Designing a Minibinder for a Curvibacter DUF1488 Protein

Our target is a DUF1488 family protein from Curvibacter, or possibly one domain of it.

Here is its sequence: MSALTRPPAGGPSSPVPPTAAPAPAAAPPTEEAYLHEGSETVRFVLHLPEGLVDASISRQALRHRFGAGEHPTDLVPTYHAHQAVIQAAVVHRLRQGAHAPVMLREADFPVPARGR

We start from a helical minibinder of 63 residues: NRIERIIKNIISLIKRIIELLKKILGGEGASEEAREDLKDAIDALKDFIKELIREIKAAIAAQ

The predicted pose of the binder on its target:
Amino acid sequence: MSALTRPPAGGPSSPVPPTAAPAPAAAPPTEEAYLHEGSETVRFVLHLPEGLVDASISRQALRHRFGAGEHPTDLVPTYHAHQAVIQAAVVHRLRQGAHAPVMLREADFPVPARGR
Amino acid sequence: NRIERIIKNIISLIKRIIELLKKILGGEGASEEAREDLKDAIDALKDFIKELIREIKAAIAAQ
């Protein structure tokens, strides 16, 4: 009997927004990430349940791991394009006992083994 | 809470700068990577100190 095995395509994957919680007034568009010209790193703030964590990622990591171009102006857009992976690397470092500011290098992003 | 975060960053950077200086002066050679890390840590330290001063001034002005 197959009548009971039809899961509906209902159940929207989009949860309702949180109930009218007082939104923090901070809606910073670029306050979270910027290029530091002296060191050619992108500095950003990671928002975690335990608080804000200041972090950065090197030019070499952005170029060699995430495909940033040669111009420094390409670094911030590349960070934004890969923000989830980069922020996960910050979390990984914190779990290993690192302290903020977490300064990520190319070695913090293991080369993906495509040949699996 | 922000001031506490900035202070923690500053302390961490000072410790990290000391470790990097030990590597560079201790004969491991002044690898380009270590010198770049030192420059980044010093620049970050300067920025967080400026931010701390800004936050303290703002807190004083609000009183």

The site spans the target's strands, which carry His36, Arg43, Leu52, Asp54 and Met103, and the loops around Ser39, His99 to Pro101, and Arg105. Every structure and outcome here is a computational prediction, and none comes from an assay. We compare each design with the best so far, the reference, which is initially the starting sequence.

1. After D40E and A41Q, the binder is predicted to show a large loss in affinity. In the reference, both positions lie on helix 2 and only graze the target: Asp40 at Ser39 and Met103, Ala41 at Met103. With the longer side chains, no reliable pose emerges. Crowding is possible, but we cannot tell which substitution is responsible.

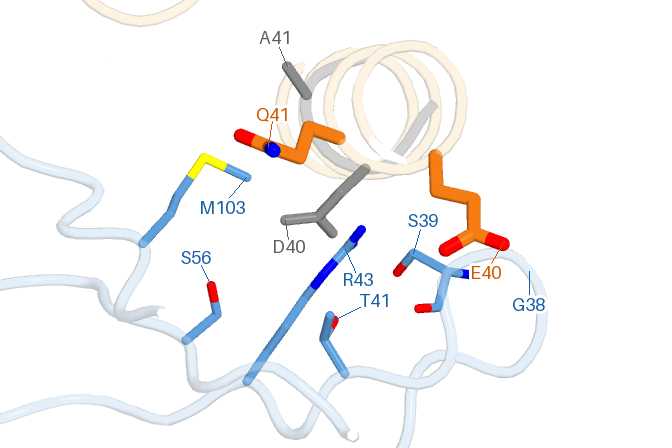
D40E and A41Q laid onto the earlier pose near the target's Ser39 and Met103, with old side chains gray, new ones orange and target residues blue. In every panel, a dashed line is a polar contact in that particular model; only those that persist from model to model count as bonds in the text.

2. Grafting R5V and L13F onto the reference greatly loosens its predicted grip. On helix 1, Arg5 lies against the target's Leu52 and forms a salt bridge with Asp54, while Leu13 rests on Pro101. Valine cannot make that bridge, and phenylalanine adds bulk. The complex becomes uncertain, and either change could be the cause.

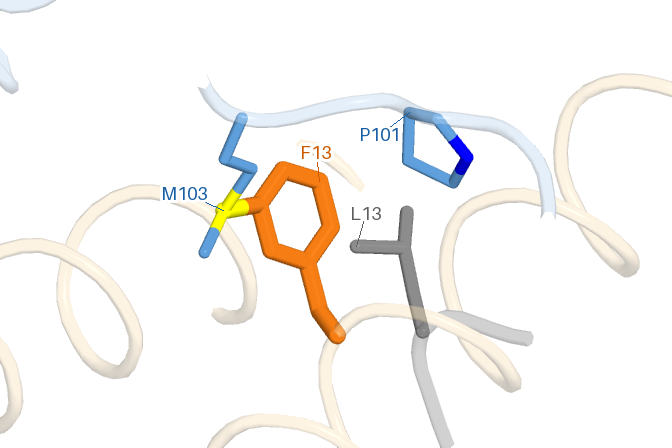
L13F beside the target's Pro101 and Met103.

3. According to the structural model, N9H with E33D sharply decreases binding. The binder's Asn9, on helix 1, hydrogen-bonds to the target's Asp54 and touches Pro101; Glu33, on helix 2, pairs with Arg105. One substitution brings in a ring and the other shortens an acid. Without a dependable pose, we cannot separate their effects.

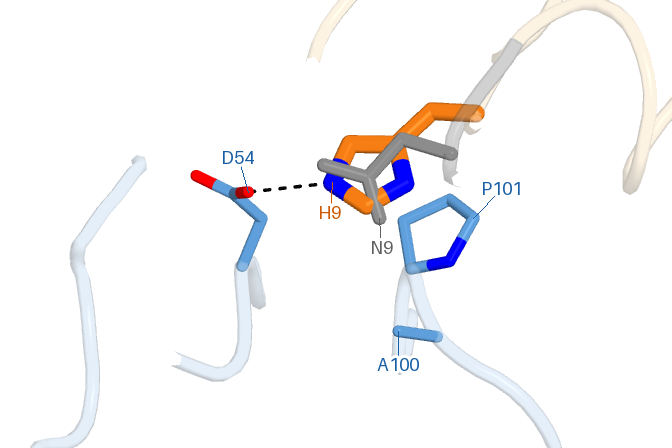
N9H with the target's Asp54, Ala100 and Pro101.

4. After R5Y alone, we expect a large drop in affinity. Tyrosine offers a greasy surface for the target's Leu52 but no positive charge for Asp54, and the binder finds no convincing placement. This suggests that the salt bridge helps anchor helix 1.

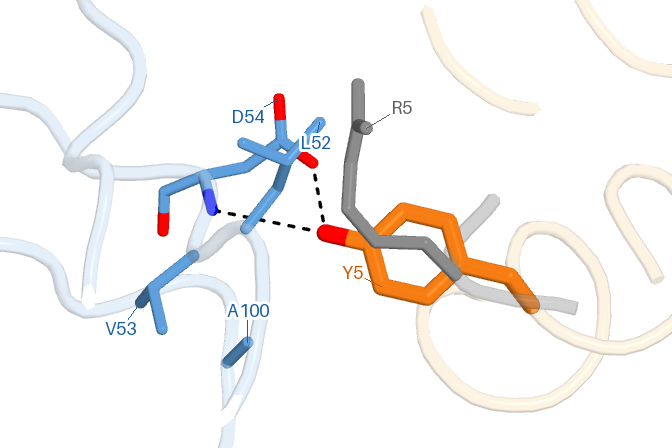
R5Y near the target's Leu52 and Asp54.

5. Adding R16F and D37A leaves the modelled grip much weaker. Arg16, on helix 1, donates hydrogen bonds to the target's backbone at His99 and Pro101, which phenylalanine cannot do. Asp37, on helix 2, just brushes Arg105. Losing the backbone bonds is a plausible explanation, but the pose is unresolved and two things have changed.

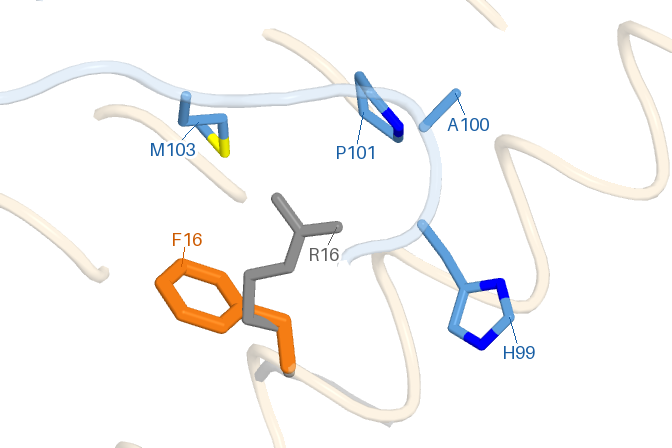
R16F laid onto the earlier pose, by the target's His99, Ala100 and Pro101.

6. According to the model, K39T leaves binding essentially unaffected. The binder's Lys39, on helix 2, skims the target's Gly38 and Ser39, and threonine makes no lasting contact. Elsewhere, the binder's Asp47 settles against the target's Arg43. The lysine seems to contribute little, and we keep the reference.

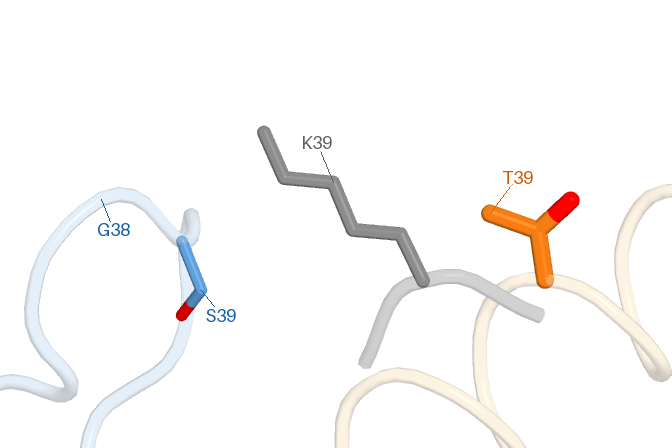
K39T opposite the target's Gly38 and Ser39.

7. After L13F by itself, predicted affinity falls steeply. Leucine's contact with the target's Pro101 gives way to a complex with no trustworthy pose. Both side chains are hydrophobic, so shape is the likely problem. This substitution alone could account for design 2.

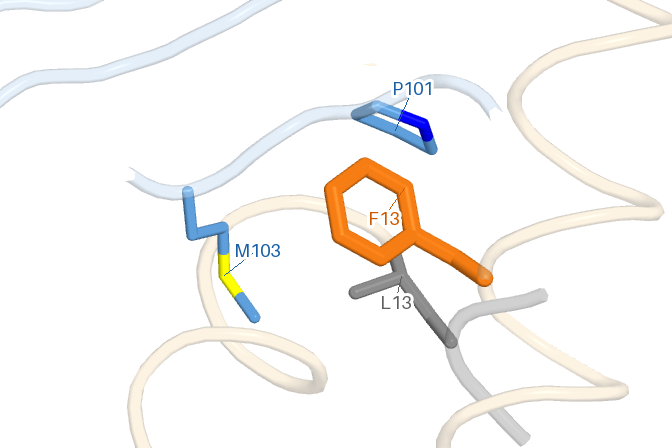
L13F next to the target's Pro101 and Met103.

8. Grafting on L13H also greatly loosens the predicted grip. Histidine is smaller and more polar than phenylalanine, yet again the binder cannot be placed with confidence. A flat, rigid ring may fit against the target's Pro101 less well than leucine's branched tip.

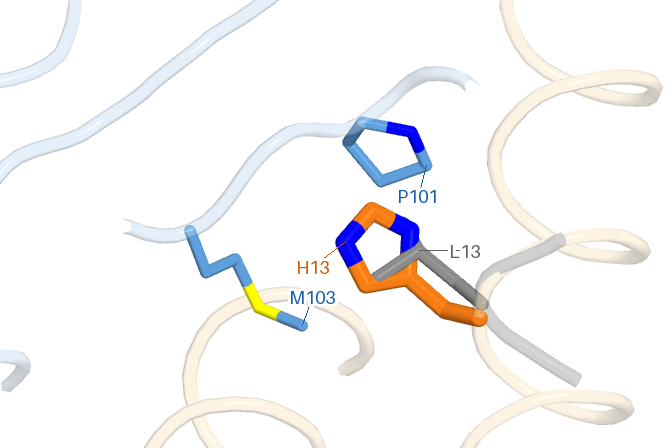
L13H facing the target's Pro101 and Met103.

9. In the model, L13F with D40E strongly decreases binding. We lose any clear picture of binder position 13 on the target's Pro101, or of position 40 near Ser39 and Met103. Since L13F already does this alone, we learn little about the glutamate.

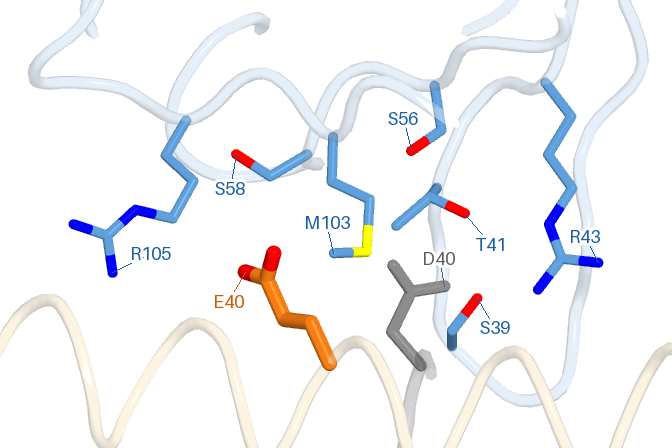
D40E among the target's Ser39, Arg43, Met103 and Arg105.

10. After R5K, the binder shows a loss in computed affinity. Lysine keeps the salt bridge to the target's Asp54 but no longer lies against Leu52. The loss is milder than with tyrosine, so charge seems to do part of the job, with arginine's reach and broad end supplying the rest.

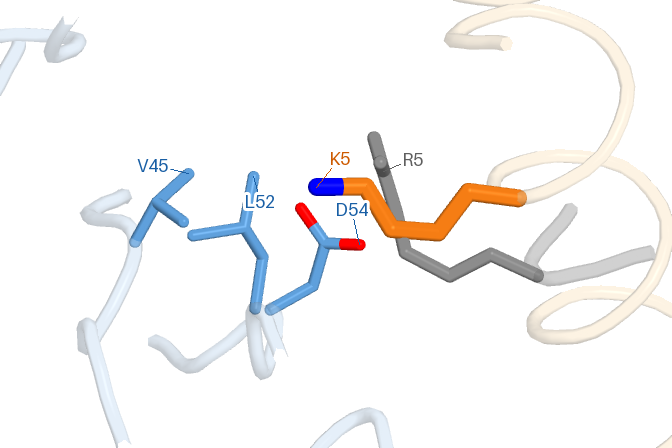
R5K with the target's Val45, Leu52 and Asp54.

11. Putting L13V into the reference loosens its predicted grip. Valine still touches the target's Pro101, but the binder's Arg16 loses its backbone hydrogen bonds to His99 and Pro101 and sits near the target's like-charged Arg93. The shorter side chain may alter how helix 1 seats. With both rings and valine faring worse, leucine's shape appears to matter.

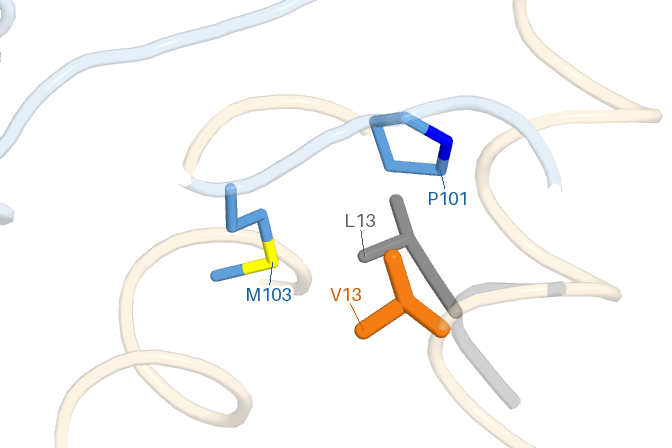
L13V against the target's Pro101, with Met103 alongside.

12. According to the model, A44M with D47S increases binding. Both sit on helix 2. Ala44 has no stable contact, whereas methionine reaches the target's Arg43, Pro101 and Met103. At binder position 47, aspartate's hydrogen bond and packing with His36 give way to a serine hydrogen bond with Arg43. A flexible, hydrophobic side chain plausibly fills unused space, though we cannot divide the credit. This design becomes the reference.

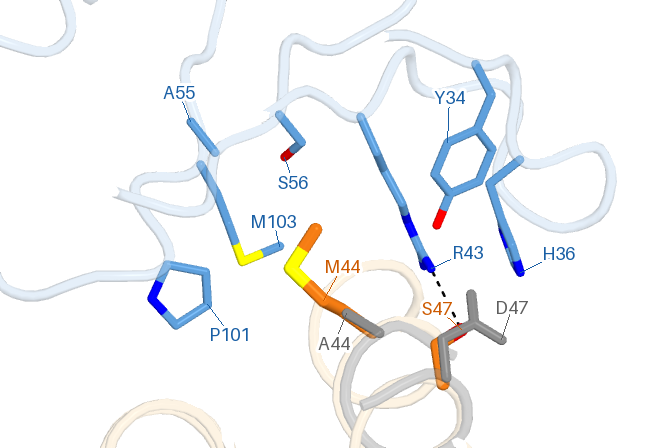
A44M and D47S with the target's His36, Arg43, Pro101 and Met103.

13. After R5Y on this new reference, predicted affinity drops heavily. This time we can see a pose: tyrosine rests on the target's Leu52 and hydrogen-bonds to Asp54 and the neighboring backbone. But the salt bridge is gone, and the binder's Asn9 loses its own bond to Asp54. The new hydrogen bonds apparently cannot replace that arrangement.

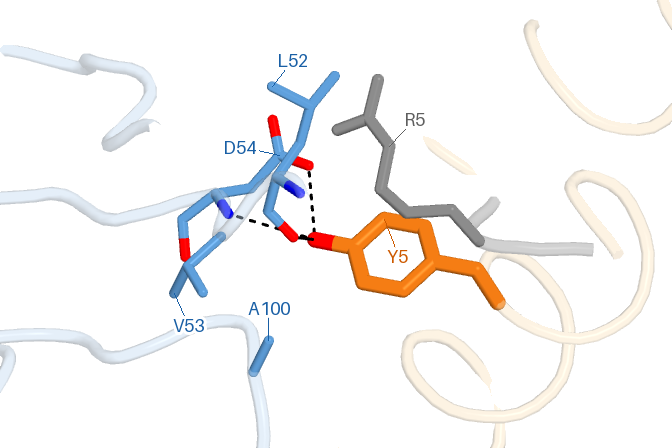
R5Y alongside the target's Leu52, Val53 and Asp54.

14. Grafting N9D onto the reference weakens its modelled hold. Aspartate preserves the packing on the target's Asp54 and Pro101, but swaps a hydrogen bond for two negative charges side by side. The binder's Arg16 gains a backbone bond to Ala100, which seems insufficient to offset the repulsion.

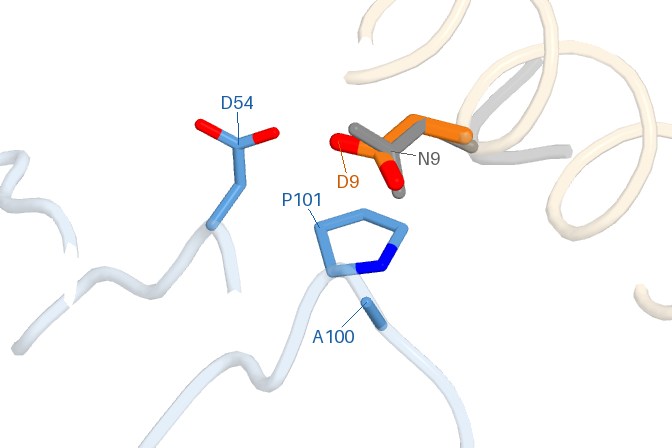
N9D beside the target's Asp54, Ala100 and Pro101.

15. The model has D43I increasing binding. The binder's Asp43, on helix 2, rests on the target's Ser39; isoleucine only lightly touches His36, Ser39 and Arg43, and the binder's Met44 loses contact with Pro101. These contacts do not explain the gain. Perhaps removing a charge at the interface helps, or isoleucine suits the helix better. We carry it forward in the reference.

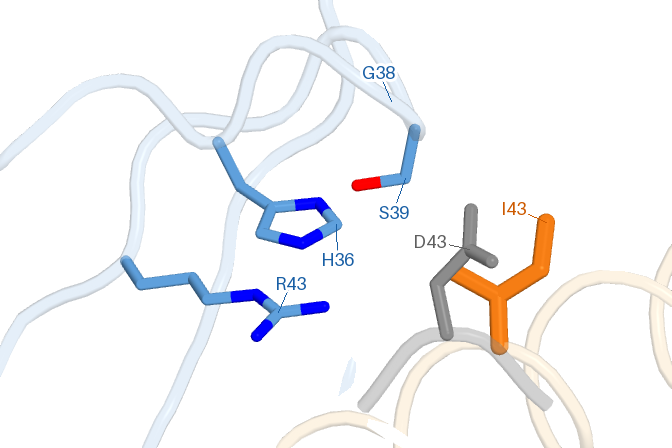
D43I near the target's His36, Ser39 and Arg43.

16. After A41H, the binder shows a gain in predicted affinity. Alanine scarcely reaches the target's Met103, while the histidine ring lies against it, and methionine is a good partner for aromatic rings. So this position can accept a larger side chain, although the glutamine of design 1 remains untested alone. This is now the reference.

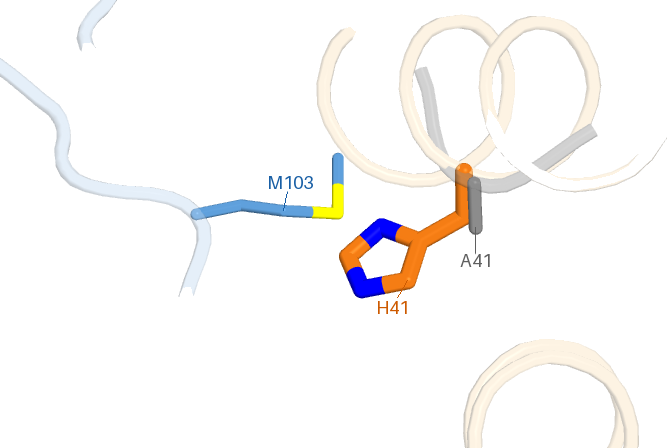
A41H with the target's Met103.

17. Grafting on S12N leaves the predicted grip about the same. On helix 1, asparagine keeps serine's hydrogen bond to the backbone of the target's Ala100 and adds contact with His99. The extra contact brings no evident benefit, so serine stays.

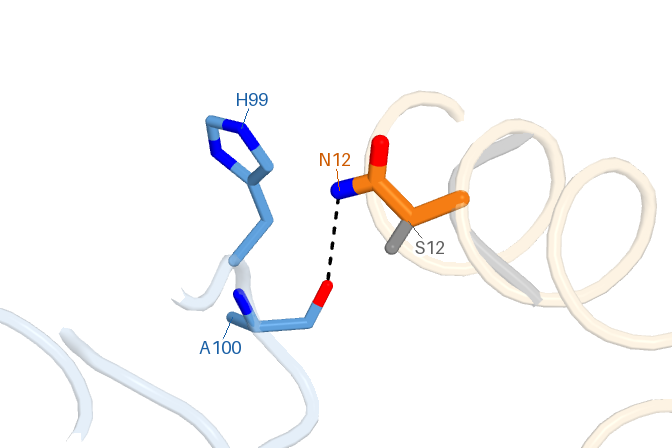
S12N by the target's His99 and Ala100.

18. According to the model, K15R makes no real difference to binding. Neither lysine nor arginine at this helix 1 position engages the target consistently, and the charge is conserved. The reference stands.

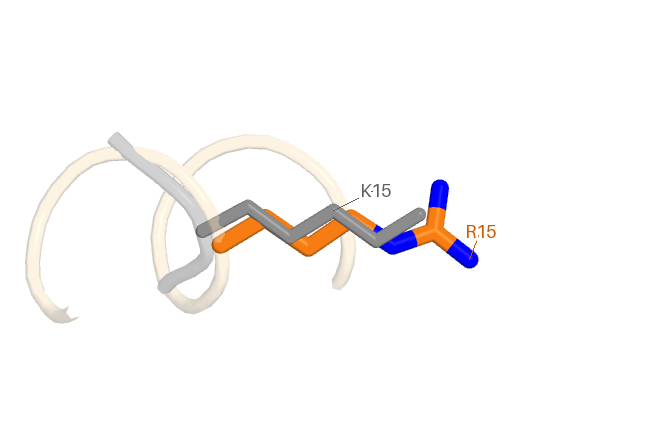
K15R, with no target residue close enough to draw.

19. After S12N and E33D, the binder is predicted to be roughly at parity with the reference. Asn12 again bonds to the target's Ala100 backbone and touches His99. The binder's Glu33 by now only grazes Arg105, and aspartate loses even that. This hints that N9H was the problem in design 3, though the reference has changed since. We keep neither substitution.

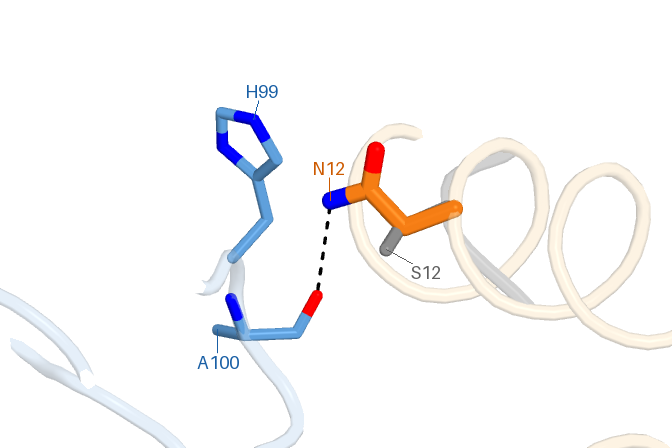
S12N next to the target's His99 and Ala100.

The best overall is design 16, which carries A41H, D43I, A44M and D47S, all on helix 2. Its predicted binding is far better than that of the start, and its interface is modelled with confidence.

Here is its sequence: NRIERIIKNIISLIKRIIELLKKILGGEGASEEAREDLKDHIIMLKSFIKELIREIKAAIAAQ

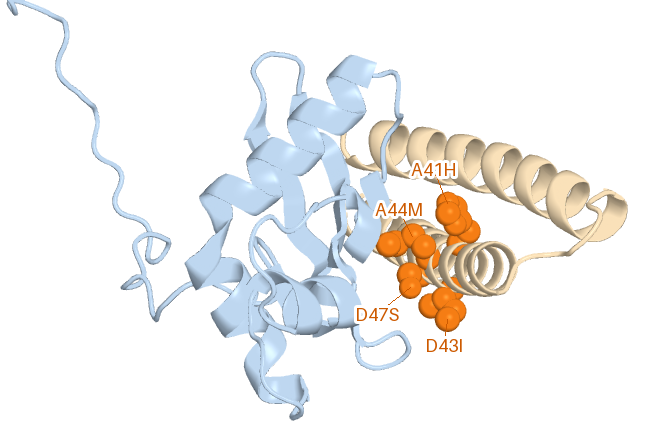
The final complex, with the target pale blue, the binder pale orange and side chains that differ from the start as orange spheres.

So what does this target want? On helix 1, the predictions favor Arg5, which reaches both the target's Asp54 and Leu52; a neutral hydrogen-bond donor, Asn9, beside Asp54; and Leu13 on Pro101. Serine or asparagine at binder position 12 can bond to the Ala100 backbone. Arg16 holds the Pro101 backbone despite sitting near the target's Arg93.

On helix 2, they favor His41 against the target's Met103 and the uncharged Ile43 by Ser39. They also favor the pairing of Met44, on the target's Arg43 and Met103, with Ser47, which in the final model hydrogen-bonds to His36 and Arg43. The binder's Phe48 covers Asp54 and Pro101, and its Asp37 forms a salt bridge with Arg105, though neither is tested alone. Binder positions 15, 33 and 39 tolerate the substitutions tried, in at least one setting.

The predictions argue against tyrosine or lysine at binder position 5, an acid at position 9 facing the target's Asp54, and either a ring or the shorter valine at position 13.